# Side-chain changes in a minibinder against a jellyfish fibrinogen-like protein

The target was a fibrinogen C-terminal domain-containing protein from Clytia hemisphaerica, possibly a single domain of it. Its site spanned strands, helices and loops, with aromatic and aliphatic side chains among charged ones.

Target sequence: MKWCFNLKSCQEVYDRSYLKSGEGWYEINVEGVMIRQLCKIYDGKGWTVFQKRLNPLKYQFHEKNWQQYTDGFKESDEDFWLGLTTLNLMTRSKENELTIGALQENGDW

Starting 65-residue binder: MKEVKVKPGDLDELLRRLNSPEARRSRGEVFRRINEFVARKLGKDVSVEDAFSSIVEAKIRRRRR

The two are predicted to dock like this:
């Protein structure tokens, strides 16, 4: 797929594809460093997913230290953190939006 | 799953909290700060525990072409 060459953000996945919705892993060029990112396409935008925690009883994010949070870590496609270094590069001097999702145990808080 | 779009600047605020020298103080401090931030934005007054899943998404684009 030629449109996925040298993608610089998940927004470019949306801009260059005919996708109206979807989710996938893409190689993103973040200021010269190729980083695999989970991109979600919805609401007319391309979103970078920078944290997922779908299996919190299996993977212990609270045991990660500052260096691991800085570099990023991936236990699985469902449990990962992108990394502060990458996030800081992606967001410096740029417009950004944030969406937060959370799964409630028992349906109550 | 509960999903909330937060106000402009909230990602910048989160990153300021995570990049602070205080976040290096102990193992798990970055984790705790992420969970506190998520809980606050969802309107909860409790910390997010290990049994609680979250998805955090951001749109990144250039200011100029």
């Amino acid at each position: 797929m030629k449109w996925c060459f040298n993608l610089k953000s998940c927004q470019e996945v949306y801009d260059r594809s005919y996708l109206k919705s979807g989710e996938g892993w893409y190689e993103i060029n973040v200021e010269g460093v190729m980083i695999r990112q989970l991109c979600k396409i919805y609401d007319g935008k391309g979103w970078t997913v920078f944290q997922k925690r779908l299996n919190p009883l299996k993977y212990q994010f609270h045991e990660k230290n500052w260096q691991q949070y800085t570099d990023g870590f991936k236990e699985s496609d469902e449990d990962f953190w992108l990394g502060l270094t990458t996030l800081n590069l992606m967001t410096r001097s740029k417009e950004n939006e944030l969406t937060i999702g959370a799964l409630q145990e028992n349906g109550d808080w | 799953m509960k999903e909330v779009k937060v106000k402009p600047g909230d990602l910048d605020e989160l990153l300021r909290r995570l990049n602070s020298p205080e976040a290096r103080r102990s193992r798990g401090e970055v984790f705790r700060r992420i969970n506190e931030f998520v809980a606050r934005k969802l309107g909860k007054d409790v910390s997010v525990e290990d049994a609680f899943s979250s998805i955090v998404e951001a749109k990144i684009r250039r200011r100029r072409r």

Nothing was measured: every structure and outcome here came from prediction. Initially, two binder strands paired with target backbone around Leu98–Ala102 and Thr48–Arg53, while binder helices lay against target residues including Tyr69, Trp81 and Leu87. Each variant was made from, and compared with, the best design so far, called the working design.

## R24L/V30L

R24L/V30L brought a large predicted loss. Binder Arg24 had rested against target Trp66, but Leu24 found no stable partner. Binder position 30 left target Tyr69 for Trp66, and binder Gly28 lost its backbone hydrogen bond to target Lys64. Either helix change could have disturbed this aromatic patch.

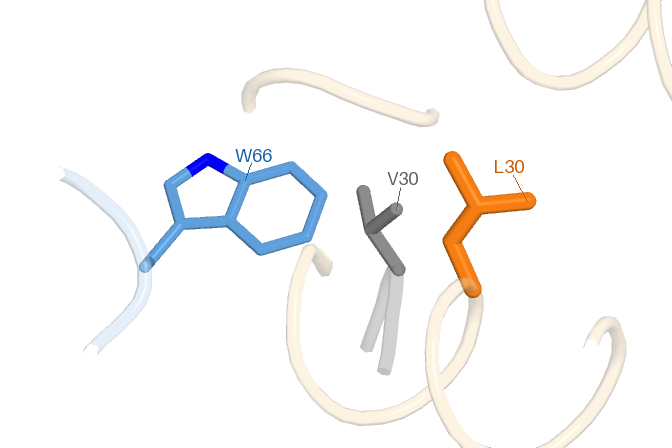
V30L near Trp66, with the old binder overlaid on the new pose; close-ups show old side chains gray, new ones orange and target residues blue. The close-ups each come from a single predicted structure, whose polar contacts are dashed; the text goes by what most predictions agree on, which may be fewer bonds.

## L15E/E49F

L15E/E49F scored below the working design. In the binder's first helix, Leu15 had covered target Leu87 and Thr91, whereas Glu15 only grazed Asn88, and neighboring contacts with target Phe50 and Asn96 disappeared. Binder Phe49 merely brushed target Arg53. A carboxylate probably suited the largely nonpolar patch poorly.

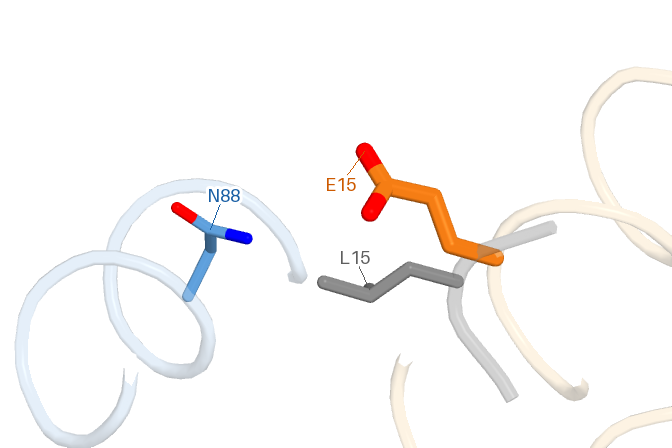
L15E near target Asn88, with the old binder overlaid on the new pose.

## M1L/L15E

M1L/L15E scored far below the working design, and the binder could not be placed reliably. Binder Met1 had lain along target Gly101, Ala102 and Leu103. The recurrence of Glu15 cast suspicion on that charge, although neither change was tested alone.

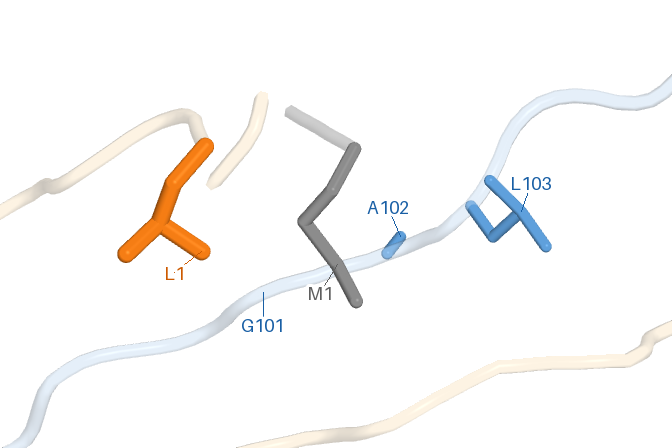
M1L near target Gly101, Ala102 and Leu103, with the variant overlaid on the earlier pose.

## L11M

L11M left the score essentially level and was not kept. Like leucine, binder Met11 touched target Phe50 and Leu98, while exchanging Asn96 for Leu87. This hydrophobic pocket apparently accepted a more flexible side chain of similar size.

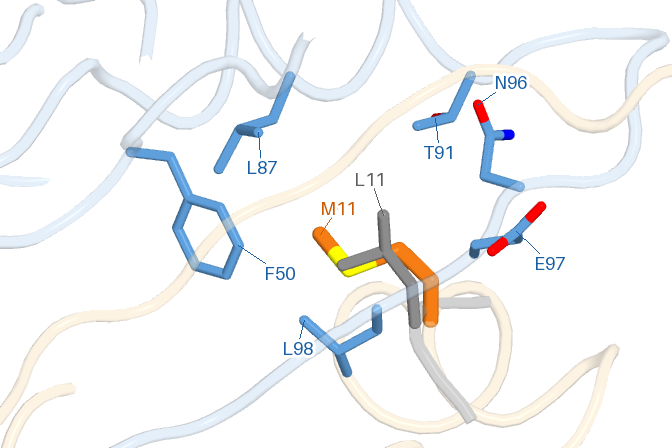
L11M among target Phe50, Leu87, Asn96 and Leu98.

## V6T

V6T produced a predicted gain and became the working design. Just past the binder's first strand, Val6 had made a backbone hydrogen bond with target Leu98 and touched Leu98 and Ile100. Threonine preserved all this and added a side-chain hydrogen bond to the Leu98 backbone. It probably helped by offering a hydroxyl within nearly the same branched shape.

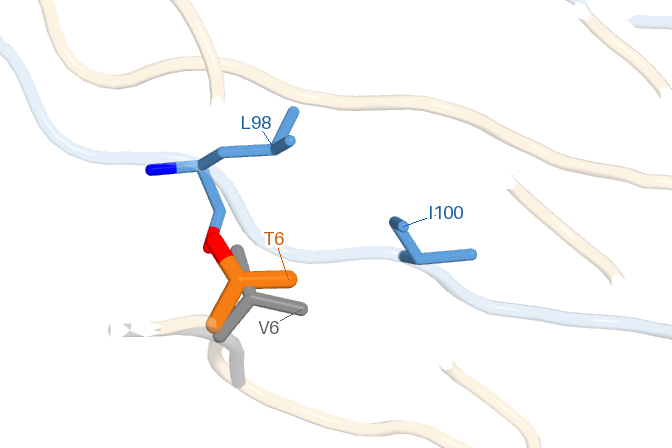
V6T beside target Leu98 and Ile100.

## K41Q/D50S

K41Q/D50S made no appreciable difference and was set aside. Binder Gln41 leaned on target Ile100 as lysine had, suggesting that this helix contact needed no charge. Binder Asp50 had lacked a stable partner, and serine only skimmed target Arg53.

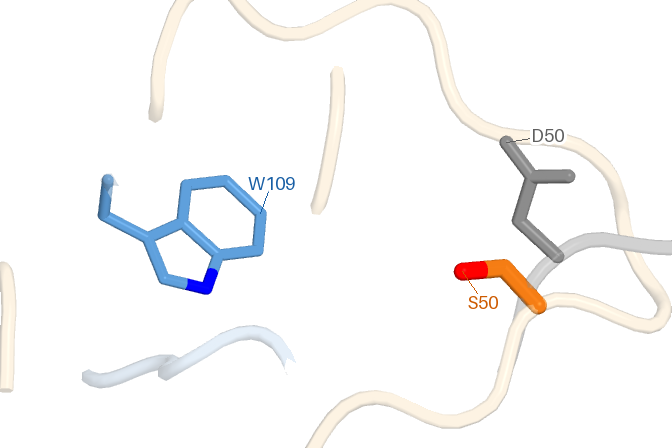
D50S with target Trp109.

## I55L/R63M

I55L/R63M scored about level and was not retained. The binder shifted, and its Leu55 kept only faint contacts where isoleucine had met target Lys52 and Leu54 and paired with Gly101. Binder Met63, replacing a loosely engaged arginine, lay along target Glu95–Glu97 and bonded to the Glu95 backbone. Gains and losses may have canceled.

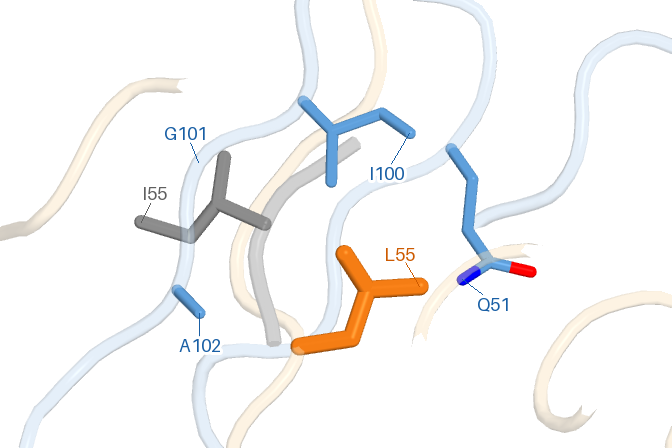
I55L near target Gln51, Ile100 and Gly101, with the old binder overlaid on the new pose.

## I55A/K59L

A large predicted loss followed I55A/K59L. In a shifted pose, binder Ala55 touched target Leu54 and Glu105 but no longer paired with Gly101. Binder Lys59 had contacted target Lys45, Trp47 and Glu97; leucine met Trp47 and Val49 and lacked the backbone bond to Glu97. Weakened pairing at two points along the binder's second strand may have been responsible.

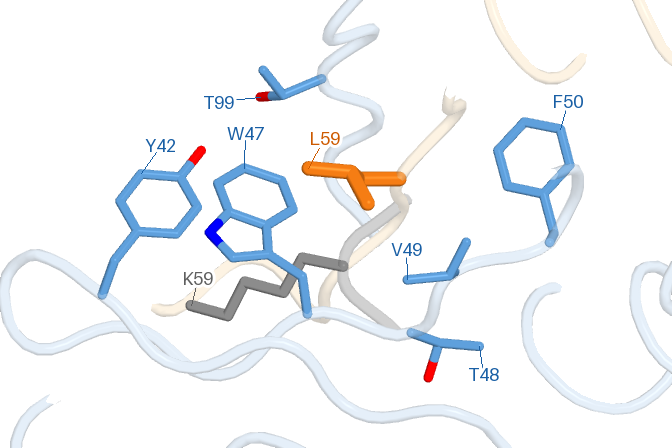
K59L near target Trp47 and Val49, with the old binder overlaid on the new pose.

## K2V/L11K

K2V/L11K fell far below the working design, leaving the binder's placement uncertain. Binder Lys2 had paired with target Ala102 through backbone atoms, which valine also offers. Putting a charge at binder position 11, beside target Phe50 and Leu98, seemed the likelier cause, since uncharged methionine had been tolerated.

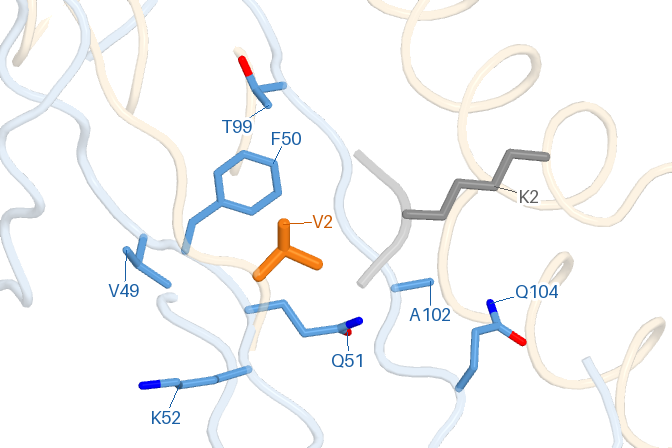
K2V near target Ala102 and Gln104, with the variant overlaid on the earlier pose.

## V4M/G28S/I34Q/K59V

V4M/G28S/I34Q/K59V gave a large predicted loss and no dependable binding arrangement. Binder Val4, Gly28 and Lys59 had made backbone bonds with target Ile100, Lys64 and Glu97, respectively. Binder Ile34 had sat against target Tyr69 and Trp81, where a polar amide might fit poorly, but the four effects could not be separated.

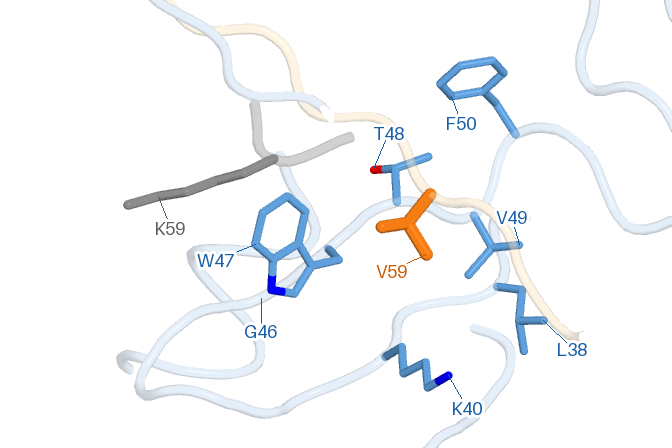
K59V near target Lys40, Trp47 and Val49, with the variant overlaid on the earlier pose.

## V56L/A58L

V56L/A58L scored above the working design and was carried forward alongside V6T. Both binder positions kept their backbone pairing and their contact with target Phe50. Leu56 additionally reached target Ile100, and Leu58 reached target Thr48. The larger side chains plausibly filled hydrophobic space more completely, outweighing the lost salt bridge between binder Lys5 and target Asp43.

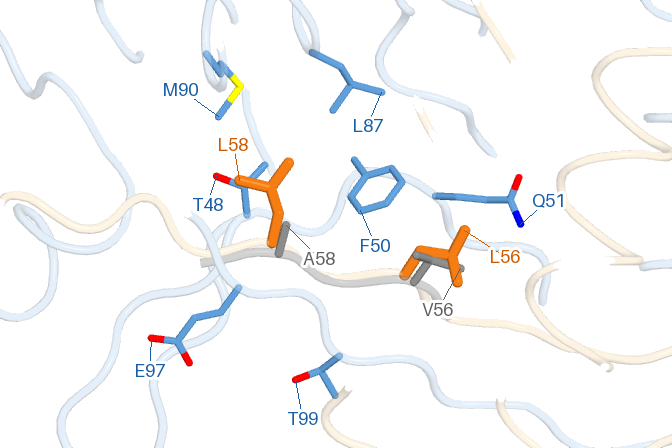
V56L and A58L around target Thr48, Phe50 and Gln51.

## V4I/L18E/N35Y/V46N

V4I/L18E/N35Y/V46N resulted in a large predicted loss. The binder moved, its Ile4 lost the pairing with target Ile100, and its Glu18 abandoned target Trp81 and Leu84, which leucine had covered. Binder Tyr35 gained hydrogen bonds to target Gln51 and Arg53, while binder Asn46 had no lasting partner. Charge on a hydrophobic helix face was a plausible, unproven cause.

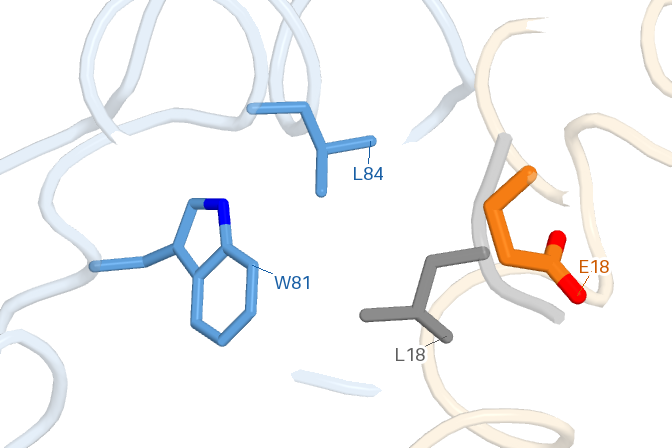
L18E with target Trp81 and Leu84.

## K5S/L15A/A51K/E57M

K5S/L15A/A51K/E57M scored far below the working design. Binder Ala15 no longer reached target Leu87 or Thr91. Binder Met57 remained against target Trp47 and Val49 but lacked glutamate's salt bridge to Lys40 and hydrogen bond to Tyr42. Binder Lys51 lost a backbone bond to target Glu105. A new hydrogen bond from binder Ser5 to target Thr99 apparently could not compensate.

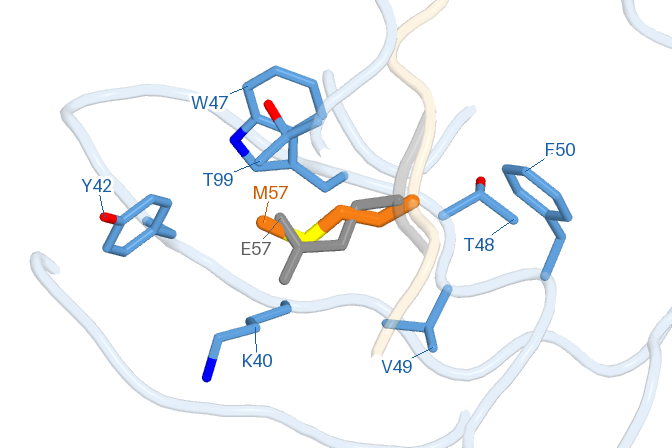
E57M among target Lys40, Tyr42, Trp47 and Val49.

## A51V/I55E/K59I/R62P

A51V/I55E/K59I/R62P delivered a predicted gain, and all four changes joined the working design. The binder's second strand slid by two residues: its Leu58 took over the place at target Phe50 and Gln51, and its Ile60 paired with target Thr48.

Binder Ile59 now lay against target Trp47, Val49 and Thr99, while binder Arg61 inherited the former place of Lys59 and formed a salt bridge with target Glu97. Binder Glu55 paired with target Leu103, and binder Pro62 met target Lys94 where arginine had been unengaged. Binder Val51 lost alanine's contacts with target Leu57 and Glu105.

The new register appeared to match side chains well to their surroundings. Because leucine and valine at position 59 had accompanied large losses, hydrophobicity there could not alone explain the gain.

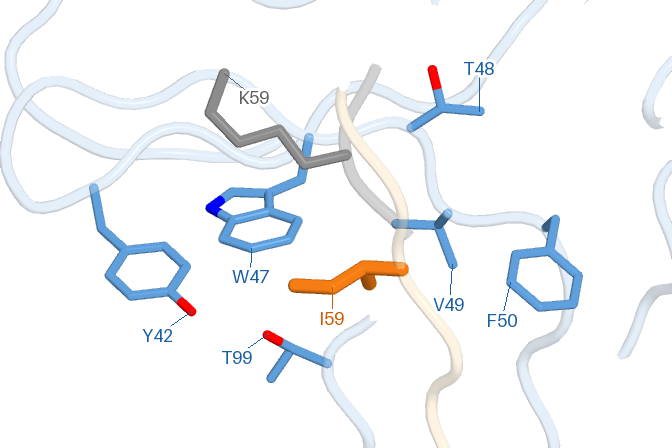
K59I near target Trp47, Val49 and Thr99, with the old binder overlaid on the new pose.

## F31L

F31L scored much the same as the working design and was not adopted. Binder Phe31 had contacted target Arg53, Phe61, His62 and Tyr69; leucine retained Phe61 and His62. An aromatic ring seemed dispensable at this helix position when nonpolar bulk remained.

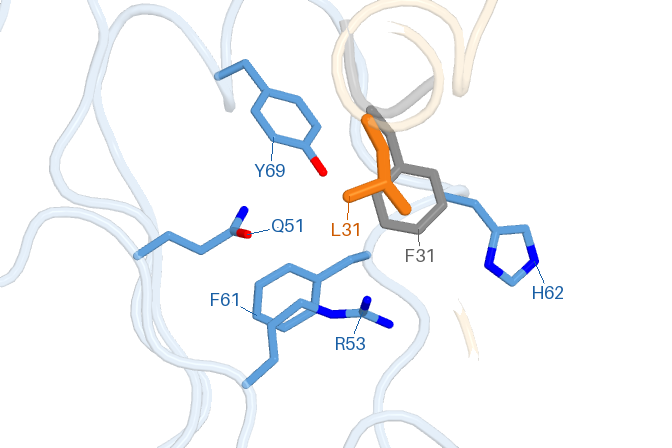
F31L among target Arg53, Phe61, His62 and Tyr69.

## V38T

With V38T the prediction hardly moved, and valine stayed. Binder Thr38 maintained the contact with target Ile100, probably through its similar shape. Unlike threonine at binder position 6, it gained no hydrogen bond to the target.

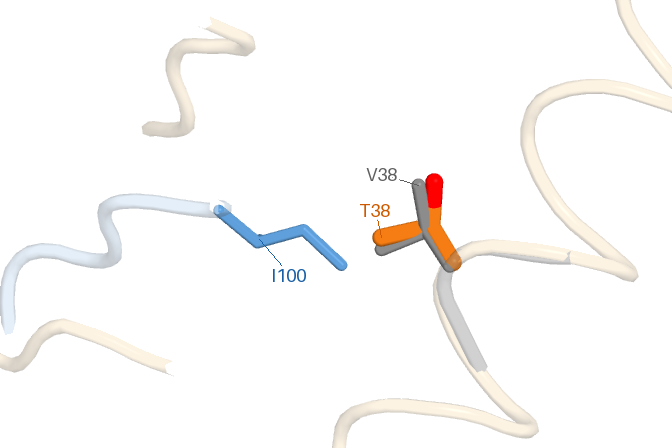
V38T beside target Ile100.

## K5R

K5R brought neither gain nor loss in the prediction and was left out. Binder Arg5 added contact with target Thr99 but, like lysine, held a positive charge near target Lys45, so any repulsion presumably persisted.

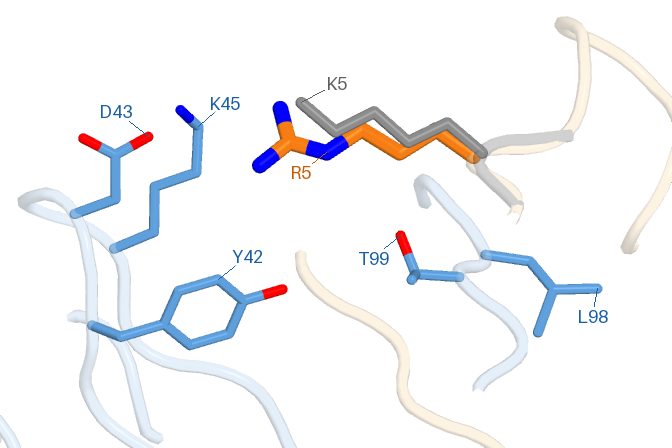
K5R near target Asp43, Lys45 and Thr99.

## E55L/R61D

E55L/R61D led to a predicted loss. Binder Leu55 preserved the backbone pairing with target Leu103, while its side chain traded Leu103 for Pro56. Binder Asp61 lost arginine's hydrogen bond to target Gln11 and replaced the salt bridge to Glu97 with opposing negative charges. That reversal was the more likely cause, though it was not isolated.

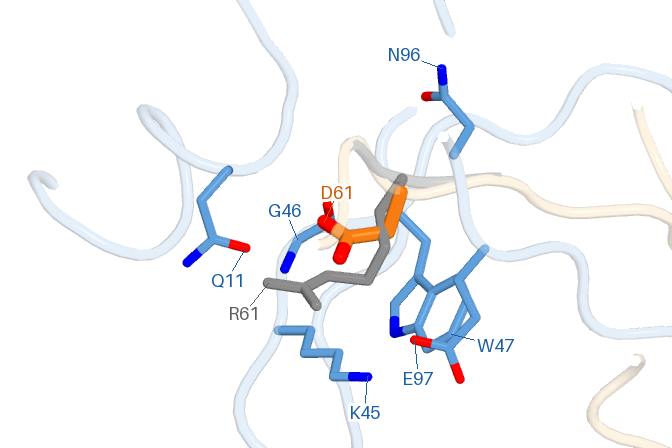
R61D near target Gln11, Trp47 and Glu97.

## D50E/L58M/I60L/R65E

D50E/L58M/I60L/R65E scored on a par with the working design and was not taken up. Binder Met58 reproduced leucine's contacts with target Phe50, Gln51 and Ile100. Binder Leu60 stayed against target Phe50 but exchanged Met90 and Leu98 for Thr48 and Asn96. Binder Glu50 gained a hydrogen bond to target Gln104, and binder position 65 remained unengaged. Similar nonpolar side chains seemed interchangeable here.

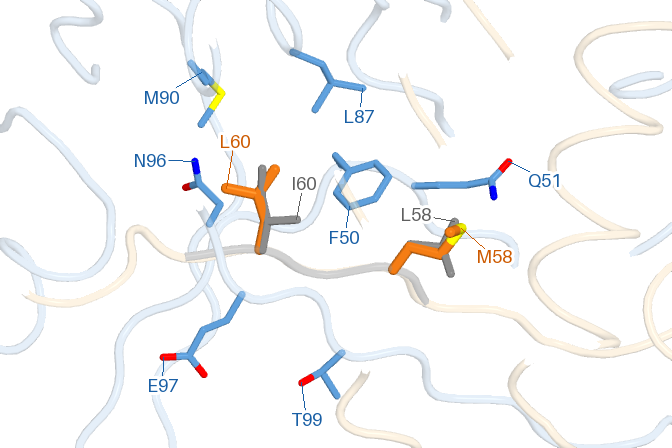
L58M and I60L around target Phe50, Gln51, Met90 and Asn96.

## What the predictions favored

The best design combined V6T, V56L/A58L and A51V/I55E/K59I/R62P. It scored far above the starting binder, with a confidently predicted interface.

Final sequence: MKEVKTKPGDLDELLRRLNSPEARRSRGEVFRRINEFVARKLGKDVSVEDVFSSELELIIRPRRR

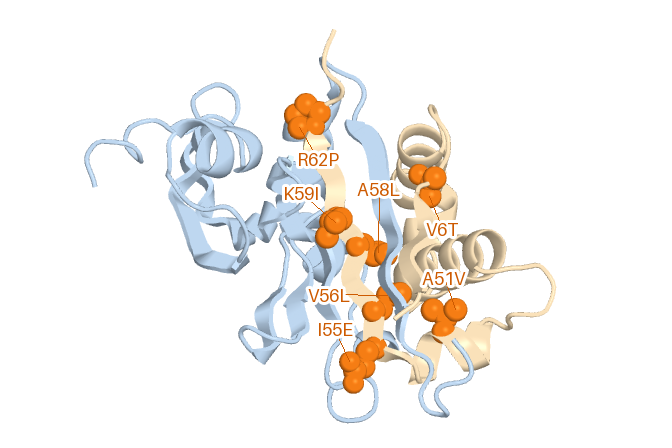
The whole final complex, with the target pale blue, the binder pale orange and side chains differing from the start as orange spheres.

The predictions favored two binder strands paired with target backbone, with threonine at binder position 6 adding a hydrogen bond to target Leu98. In the final register, binder positions 58 and 60 suited medium-sized hydrophobic side chains against target Phe50, and binder Ile59 covered target Trp47 and Val49. Charges were best placed opposite complementary ones: binder Glu57 by target Lys40 and Lys52, and binder Arg61 by target Glu97.

On the binder helices, the predictions favored leucine or methionine at 11, phenylalanine or leucine at 31, and retaining nonpolar Leu15, Leu18 and Ile34 against the target surface around Tyr69, Trp81 and Leu87. Binder positions 38 and 41 tolerated neutral polar replacements. The changes to avoid, all inferred from combined variants, were charge at binder positions 11, 15 or 18, shrinking Leu15, altering Arg24 and Val30 together, and placing an acid opposite target Glu97.